# Fitting an antibody to a Vibrio DUF3283 protein

A lone histidine sits among the aromatic and charged side chains of one helical surface on our target, a DUF3283 family protein from Vibrio. What should an antibody Fv offer such a surface?

Target sequence: MITHSTMSFNLANKSSQDRLRIELDKQASYIVWQLKQGKTTVDEVNSKLRSFREEQDKDWFIESLEHYKKIMGVS

Starting Fv: VH: QVQLVQSGAEVKKPGSSVKVSCKASGYTSIYGLFNWVRQAPGQGLEYLGIIHEGIGFTNYNEKFKGRVTITADKSTSTAYMELSSLRSEDTAVYYCARPEFKGEQLSHGLAVWGQGTMVTVSS VL: DVVMTQSPLSLPVTLGQPASISCRSSQSLLNDDGNTDLYWFQQRPGQSPRRLIYQVSNLDSGVPDRFSGSGSGTDFTLKISRVEAEDVGVYYCMQGLQVPYTFGQGTKLEIK

Co-folded model of the target and the binder:
Amino acid sequence: MITHSTMSFNLANKSSQDRLRIELDKQASYIVWQLKQGKTTVDEVNSKLRSFREEQDKDWFIESLEHYKKIMGVS
Amino acid sequence: QVQLVQSGAEVKKPGSSVKVSCKASGYTSIYGLFNWVRQAPGQGLEYLGIIHEGIGFTNYNEKFKGRVTITADKSTSTAYMELSSLRSEDTAVYYCARPEFKGEQLSHGLAVWGQGTMVTVSS
Amino acid sequence: DVVMTQSPLSLPVTLGQPASISCRSSQSLLNDDGNTDLYWFQQRPGQSPRRLIYQVSNLDSGVPDRFSGSGSGTDFTLKISRVEAEDVGVYYCMQGLQVPYTFGQGTKLEIK
Repeated sequence: MITHSTMSFNLANKSSQDRLRIELDKQASYIVWQLKQGKTTVDEVNSKLRSFREEQDKDWFIESLEHYKKIMGVS
Repeated sequence: QVQLVQSGAEVKKPGSSVKVSCKASGYTSIYGLFNWVRQAPGQGLEYLGIIHEGIGFTNYNEKFKGRVTITADKSTSTAYMELSSLRSEDTAVYYCARPEFKGEQLSHGLAVWGQGTMVTVSS
Repeated sequence: DVVMTQSPLSLPVTLGQPASISCRSSQSLLNDDGNTDLYWFQQRPGQSPRRLIYQVSNLDSGVPDRFSGSGSGTDFTLKISRVEAEDVGVYYCMQGLQVPYTFGQGTKLEIK
């Protein structure tokens, strides 16, 4: 089990913006995988896109989404 | 800064298999993509495939489908490439490579490369 | 698979003079988000490849500004404004639009 202090130390070496960018990338990869598996729909993904409060966060997520669509062969 | 450190050189006989490892270190993402590329002596670069270590998704160059298997162990941040039914034509340096985030910028493609692993297939 | 064609394959250059390497893809590398997935790599003798340029024209950090990339669609160019001794090596273009990623055959740059 990874202790809280170990994980906190690793996160403390990154800006909050860097950590957010990485988290959005992880979310995008998982969502594209769900699309490929038929576990979600384009409409549900569009709903997620509309839920972003900050335009920059949405833009980062879209960038990662398109990246993983190319890798996983999803249109 | 992310570094990719690969396992050492291998000498193999035709018909056998080889498994090359690639360990990521540094303070970057816990999950990521590992790409594998090879280069025969005096030749160009040839793409083998990719794994997403978090999900386990793989996508292989169809030229190698059936002979190449890419796996990952996210607890150690290590990816593996196994090539079976080795032939002399598989003699090459095998590289792992991955994209990199520079701050908020997603750096697509093969930004970071391992040092390479020489695999020699000879009888 | 997307075919990448480089020219020339051998490029002898006088030290201090410019060099230009052409790369052509068998289809447009423009993706749906408006970026073009063309990449340039340098491989010095005995070393791993090093990325120089991502998405046509963006210079990686630590790459000298004498390197530049240009192009669109299917036609791309890597330029070195003044070749230095350290630039000796093989240069590859790569498409990153779809798996399998594919490389040009390489251009061997030498000082003549």

Every structure and binding effect here is inferred by computation, not measured. Numbering is sequential along each chain. Each mutant is built on, and compared with, the parent, meaning the best design so far.

## Mutant 1

Q: The starting Fv has no reliable pose. What follows from heavy-chain p.Tyr27Asn + p.Ile30Lys + p.Leu33Asp, which makes CDR-H1 more polar?

A: Predicted binding is reduced. The pose remains uncertain, so contacts cannot say why.

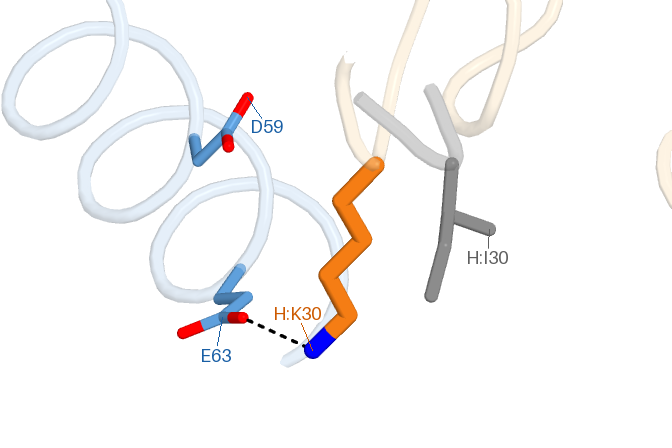
Heavy-chain p.Ile30Lys is overlaid with the old side chain gray, the new one orange, and target Asp59 and Glu63 blue. In every panel, a dashed line is a polar contact in that particular model; the discussion ignores those that don't recur across predictions.

## Mutant 2

Q: With the parent's contacts unknown, what about removing two side chains through heavy-chain p.Glu104Gly + light-chain p.Asn31Gly?

A: Predicted binding is essentially unchanged, and the parent stays. Heavy-chain Gly104 grazes target Tyr30 and Trp33, while light-chain Gly31 makes no lasting contact.

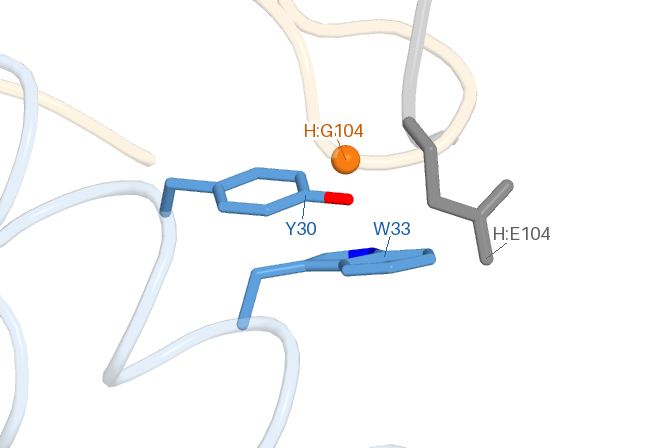
Heavy-chain p.Glu104Gly is overlaid near target Tyr30 and Trp33.

## Mutant 3

Q: Heavy-chain p.Leu33Thr + p.Ile55Ser + p.Phe101Asp replaces one hydrophobic residue in each heavy-chain CDR. Which way does that go?

A: The modelled interaction gets weaker. Lost hydrophobic surface may matter, but neither design has a dependable pose.

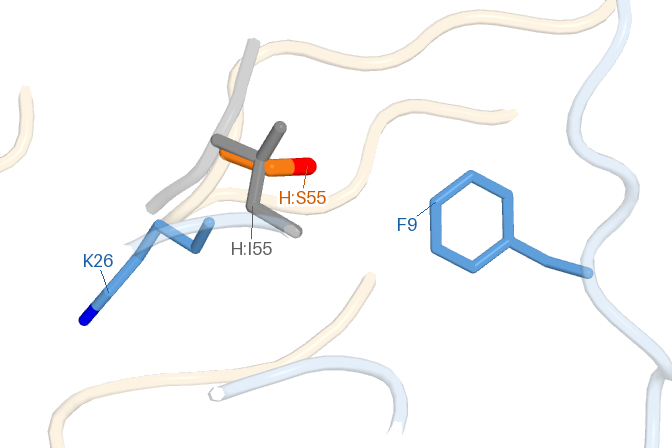
Heavy-chain p.Ile55Ser is overlaid near target Phe9 and Lys26.

## Mutant 4

Q: What about heavy-chain p.Glu104Val + p.His108Leu, at two polar CDR-H3 residues with unknown partners?

A: Predicted binding is improved, and this becomes the parent. Heavy-chain Val104 nestles against target Gln17, Arg21 and Trp60, with a backbone hydrogen bond to that arginine. Heavy-chain Leu108 rests on target His67. Both probably suit these rings and long side-chain stems, though their contributions cannot be separated.

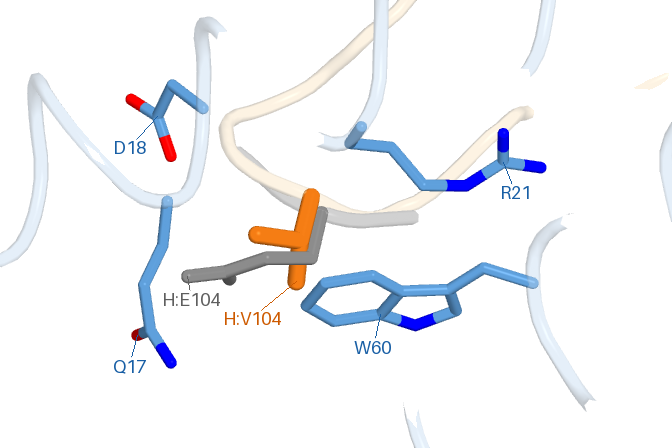
Heavy-chain p.Glu104Val appears with target Gln17, Arg21 and Trp60.

## Mutant 5

Q: Heavy-chain Ile55 contacts target Trp33 and Met72, heavy-chain Leu106 meets target His67, and light-chain Asp37 salt-bridges target Lys70. How does heavy-chain p.Ile55Lys + p.Leu106Arg + light-chain p.Asp37Ala fare?

A: Predicted binding is much weaker, and the pose becomes uncertain. Charging two packing positions while removing a salt bridge is a plausible cause.

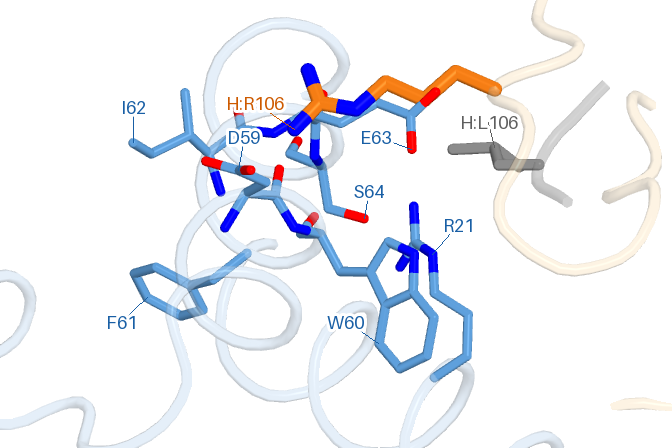
Heavy-chain p.Leu106Arg is overlaid near target Arg21, Trp60 and Glu63.

## Mutant 6

Q: Heavy-chain Tyr31 has no regular partner, whereas heavy-chain Leu106 leans on target His67. What does heavy-chain p.Tyr31Asn + p.Leu106Trp do?

A: The pair is predicted to be deleterious. No clear pose emerges; perhaps tryptophan fits the leucine's space poorly.

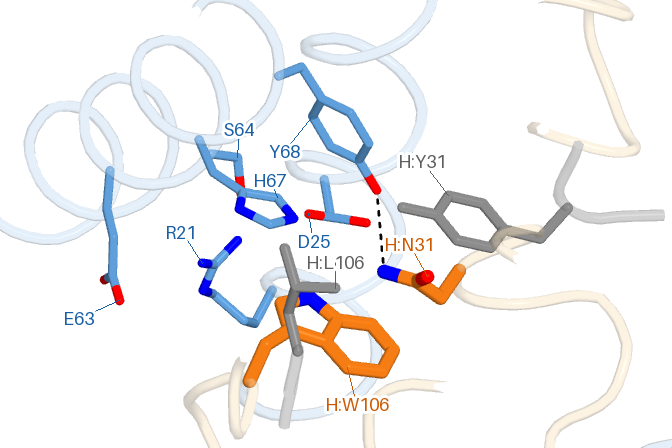
Heavy-chain p.Tyr31Asn + p.Leu106Trp appears with target Arg21, Asp25 and His67.

## Mutant 7

Q: Heavy-chain Leu33 lies against target His67, Tyr68 and Ile71, heavy-chain Gln105 lacks steady contact, and light-chain Asp33 brushes target Glu66. What of heavy-chain p.Leu33Phe + p.Gln105Asn + light-chain p.Asp33Ser?

A: The modelled interaction gets far weaker, with no trustworthy pose. Phenylalanine may crowd the target helix, though either other substitution could contribute.

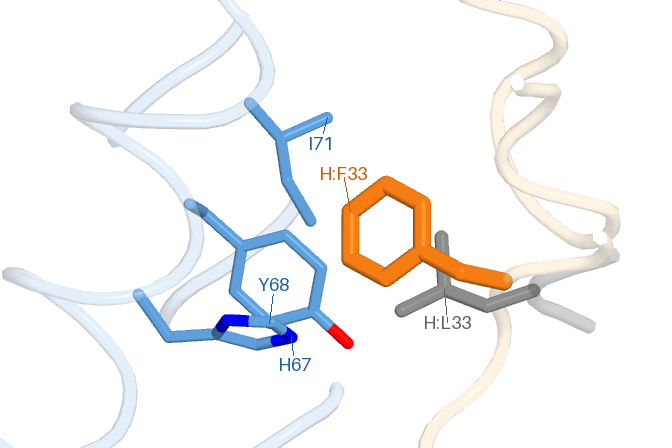
Heavy-chain p.Leu33Phe is overlaid near target His67, Tyr68 and Ile71.

## Mutant 8

Q: Heavy-chain Phe57 in CDR-H2 covers target Lys36, Ile71 and Met72, and light-chain Asn31 grazes target Lys70. What would you expect from heavy-chain p.Phe57Tyr + light-chain p.Asn31Ser?

A: Predicted binding is much stronger, and both carry forward. Heavy-chain Tyr57 adds target Trp33 and a hydrogen bond to the target Ile71 backbone, while light-chain Ser31 still grazes the lysine. Heavy-chain Ile55 gains target Tyr30, but heavy-chain His52 and Asn59 lose hydrogen bonds. Broader aromatic packing may help, although neither substitution is isolated.

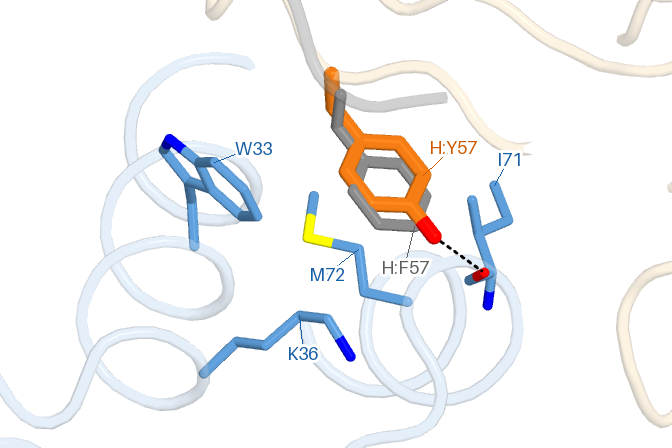
Heavy-chain p.Phe57Tyr appears with target Trp33, Lys36, Ile71 and Met72.

## Mutant 9

Q: Heavy-chain Asn59 and light-chain Tyr101 skim target Ile71, while heavy-chain Leu106 contacts target His67. How about heavy-chain p.Asn59Asp + p.Leu106Val + light-chain p.Tyr101His?

A: Predicted binding is greatly reduced, leaving the pose unresolved. Valine may lack reach, and a new charge beside the target isoleucine may be costly.

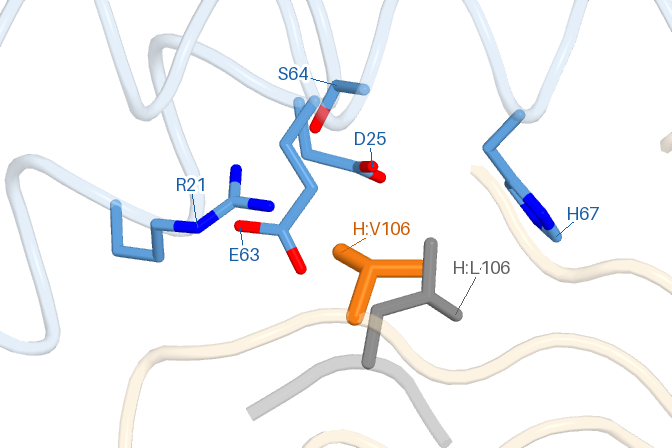
Heavy-chain p.Leu106Val appears with target Arg21, Asp25 and His67.

## Mutant 10

Q: Heavy-chain Ile55 meets target Tyr30, Trp33 and Met72, and heavy-chain Leu106 meets target His67. Light-chain Asp33 pairs with target Lys70 beside the like-charged target Glu66. What follows heavy-chain p.Ile55Ala + p.Leu106Tyr + light-chain p.Asp33Glu?

A: The set is predicted to be strongly deleterious, and no pose is convincing. Alanine probably sacrifices packing, while the larger replacements may not fit.

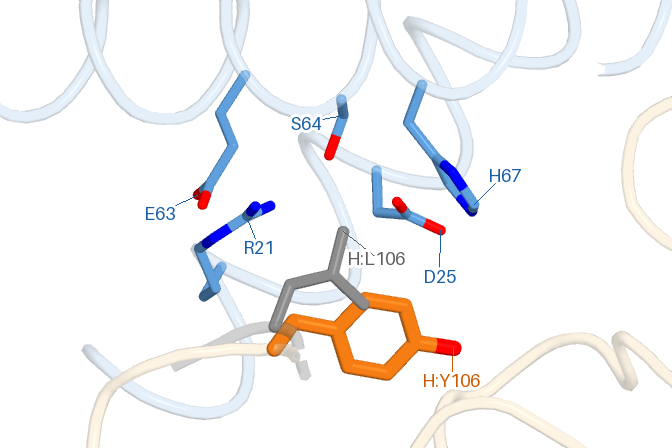
Heavy-chain p.Leu106Tyr is overlaid near target Arg21, Asp25 and His67.

## Mutant 11

Q: Heavy-chain Tyr57 packs around target Ile71 and bonds to its backbone, heavy-chain Leu108 touches target His67, and heavy-chain Gly109 has no steady partner. What does heavy-chain p.Tyr57Phe + p.Leu108His + p.Gly109Val bring?

A: The modelled interaction gets stronger, giving a new parent. Heavy-chain Phe57 keeps the packing without the hydrogen bond, suggesting the hydroxyl is dispensable. Heavy-chain His108 hydrogen-bonds to target Glu63. Heavy-chain Val109 makes no lasting contact but might shape the loop.

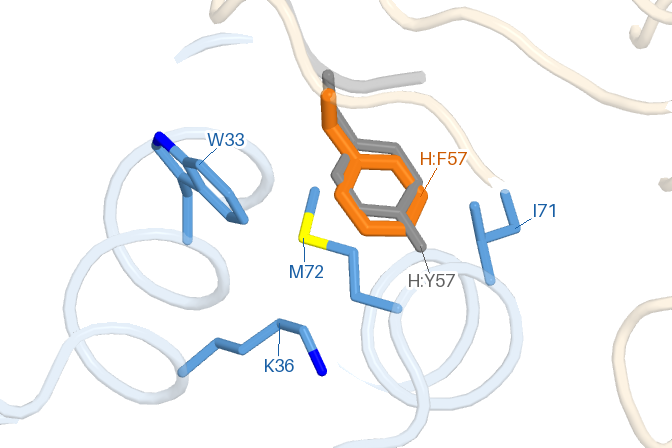
Heavy-chain p.Tyr57Phe appears with target Trp33, Lys36, Ile71 and Met72.

## Mutant 12

Q: Heavy-chain Phe101 rests on target Arg21, Ile22 and Asp25, and light-chain Leu97 brushes target Lys70. Where does heavy-chain p.Phe101Pro + light-chain p.Leu97Gln lead?

A: Predicted binding is weaker. Heavy-chain Pro101 loses those contacts, and light-chain Gln97 still brushes the lysine. Despite gains elsewhere, heavy-chain Ile55 leaves target Met72. Proline may distort CDR-H3.

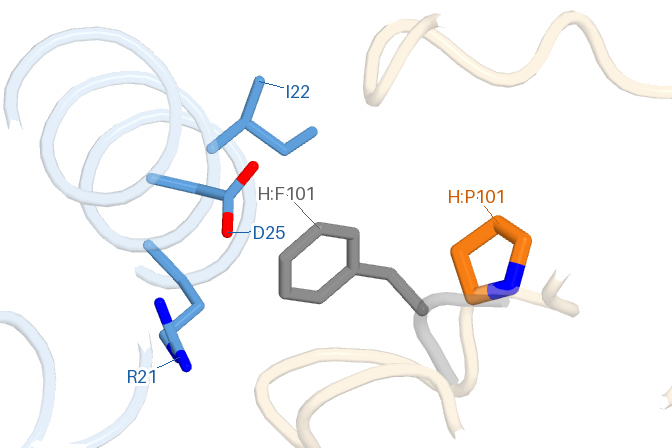
Heavy-chain p.Phe101Pro appears with target Arg21, Ile22 and Asp25.

## Mutant 13

Q: Heavy-chain Tyr27 just reaches target Arg19 and Ile22, beside the patch under heavy-chain Phe101. What about heavy-chain p.Tyr27Lys + p.Phe101Glu?

A: Predicted binding is sharply reduced. The pose shifts, neither new residue holds a contact, and heavy-chain Ile55 and Val104 each lose a partner. The aromatic rings may help position the loops.

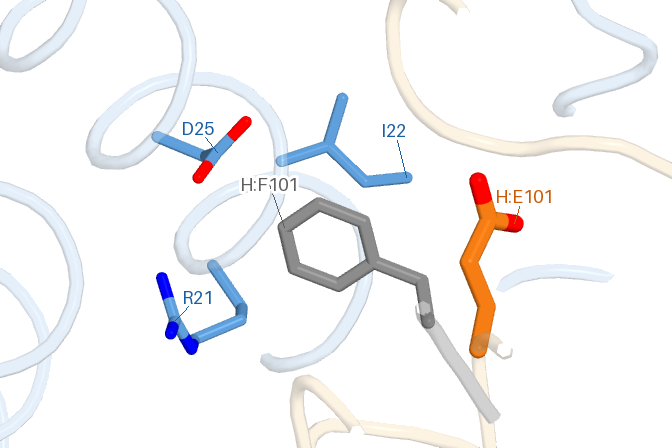
Heavy-chain p.Phe101Glu appears with target Arg21, Ile22 and Asp25.

## Mutant 14

Q: Heavy-chain Val104 sits among target Gln17, Arg21 and Trp60, and light-chain Gly96 skims target Lys70. How does heavy-chain p.Val104Trp + light-chain p.Gly96Tyr fare?

A: The modelled interaction gets much weaker. Heavy-chain Trp104 retains only target Trp60 and loses the backbone hydrogen bond. Light-chain Tyr96 hydrogen-bonds to target His67, which heavy-chain Leu106 releases. The added bulk probably unseats CDR-H3.

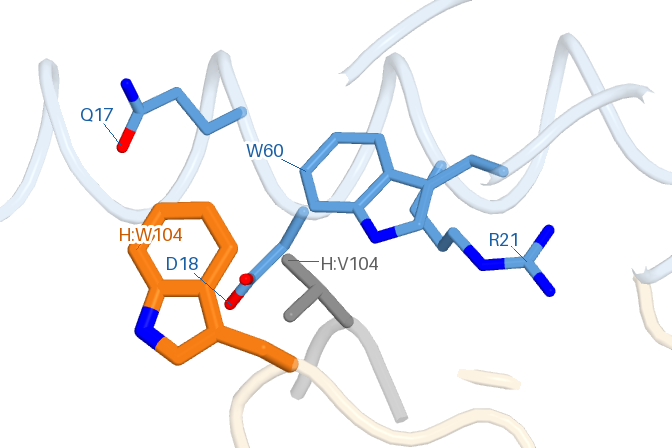
Heavy-chain p.Val104Trp appears with target Gln17, Arg21 and Trp60.

## Mutant 15

Q: Heavy-chain Ile55 contacts target Trp33 and Met72, heavy-chain Val104 occupies its niche by target Trp60, and heavy-chain His108 bonds to target Glu63. What results from heavy-chain p.Ile55Ser + p.Val104Asp + p.His108Trp?

A: Predicted binding is far weaker, without a reliable pose. Making two packing residues polar may be responsible; the tryptophan's own effect is hidden.

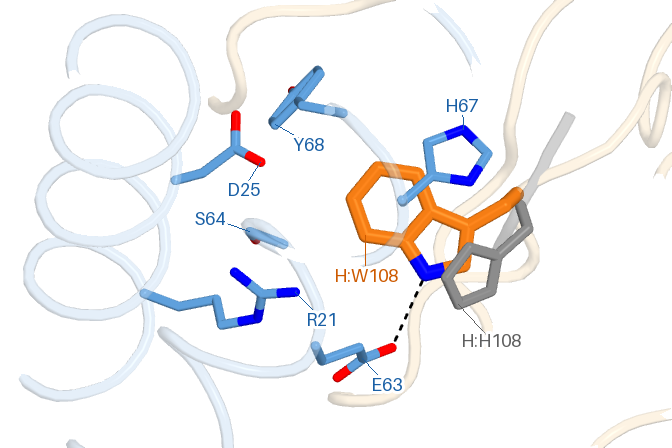
Heavy-chain p.His108Trp appears with target Glu63, His67 and Tyr68.

## Mutant 16

Q: Heavy-chain Ile30 grazes target Lys26, heavy-chain Phe101 covers target Arg21, Ile22 and Asp25, and heavy-chain His108 bonds to target Glu63. What of heavy-chain p.Ile30Gln + p.Phe101Tyr + p.His108Trp?

A: The set is predicted to be beneficial and carries forward. Heavy-chain Trp108 keeps the hydrogen bond and spreads over target Ser64, His67 and Tyr68. Heavy-chain Gln30 and Tyr101 hold no steady contacts, and heavy-chain Leu106 trades target His67 for Arg21. An indole, offering both a donor and a broad face, plausibly helps, but is not tested alone.

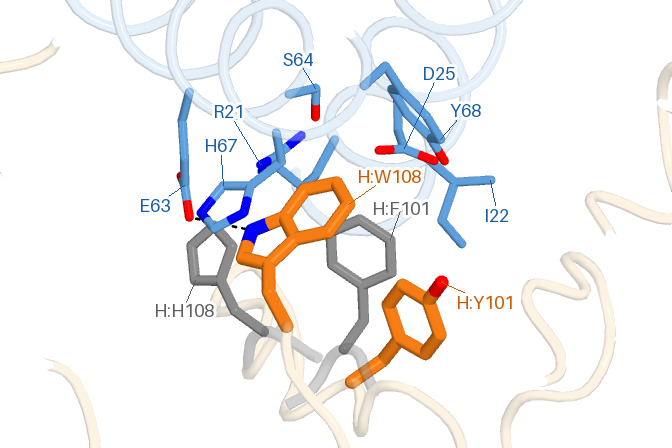
Heavy-chain p.Phe101Tyr + p.His108Trp appears with target Arg21, Glu63, His67 and Tyr68.

## Mutant 17

Q: Heavy-chain Leu33 meets target Tyr68 and Ile71, heavy-chain Gly103 brushes target Asp18, and heavy-chain Val104 engages target Gln17, Asp18, Arg21 and Trp60. What does heavy-chain p.Leu33Ala + p.Gly103Leu + p.Val104Asp do?

A: Predicted binding is greatly reduced, and the pose is uncertain. Lost packing and repulsion from target Asp18 are likely contributors.

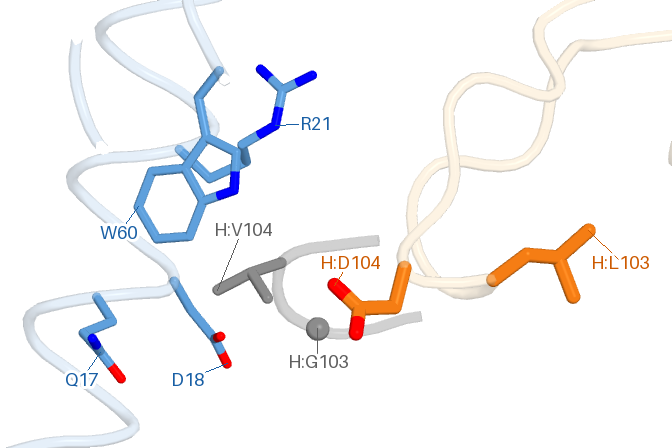
Heavy-chain p.Gly103Leu + p.Val104Asp is overlaid near target Asp18, Arg21 and Trp60.

## Mutant 18

Q: From those same leucine and glycine contacts, where does heavy-chain p.Leu33His + p.Gly103Glu lead?

A: The pair is predicted to be strongly deleterious. Heavy-chain His33 exchanges target Ile71 for His67, and heavy-chain Glu103 makes a backbone hydrogen bond to target Asp18. Heavy-chain Val104 loses target Gln17 and Arg21. These losses apparently outweigh the new contacts.

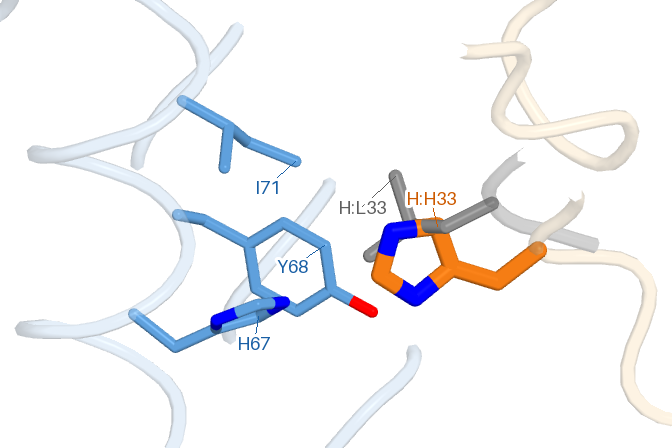
Heavy-chain p.Leu33His appears with target His67, Tyr68 and Ile71.

## What this target wants

Mutant 16 is the best overall, with predicted binding far stronger than the start. It carries heavy-chain p.Ile30Gln + p.Phe101Tyr + p.Glu104Val + p.His108Trp + p.Gly109Val + light-chain p.Asn31Ser.

Final Fv: VH: QVQLVQSGAEVKKPGSSVKVSCKASGYTSQYGLFNWVRQAPGQGLEYLGIIHEGIGFTNYNEKFKGRVTITADKSTSTAYMELSSLRSEDTAVYYCARPEYKGVQLSWVLAVWGQGTMVTVSS VL: DVVMTQSPLSLPVTLGQPASISCRSSQSLLSDDGNTDLYWFQQRPGQSPRRLIYQVSNLDSGVPDRFSGSGSGTDFTLKISRVEAEDVGVYYCMQGLQVPYTFGQGTKLEIK

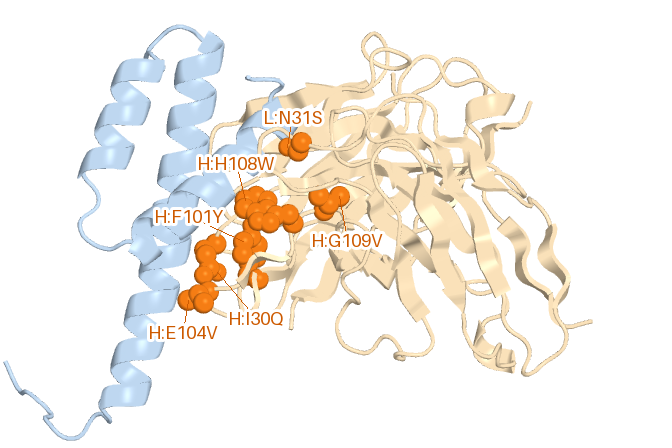
The final complex shows the target in pale blue and the binder in pale orange, with side chains differing from the start as orange spheres.

In heavy-chain CDR-H3, the predictions favor a compact hydrophobic residue at 104 against target Arg21 and Trp60, leucine at 106, and tryptophan at 108, bonding to target Glu63 while covering target His67. They also favor an aromatic ring at heavy-chain 101, even without steady contact.

Around target Trp33, Tyr68 and Ile71, they favor hydrophobic packing by heavy-chain Leu33, Ile50, Ile55 and Phe57, with hydrogen bonds from heavy-chain His52 and Asn59. Target Lys70 takes polar and acidic partners: light-chain Ser31, Asp33 and Asp37.

The predictions argue against acidic or very bulky residues at heavy-chain 104, and against every replacement tried for heavy-chain Leu33, Ile55 and Leu106. Because the substitutions always come in groups, each single-position preference remains an inference.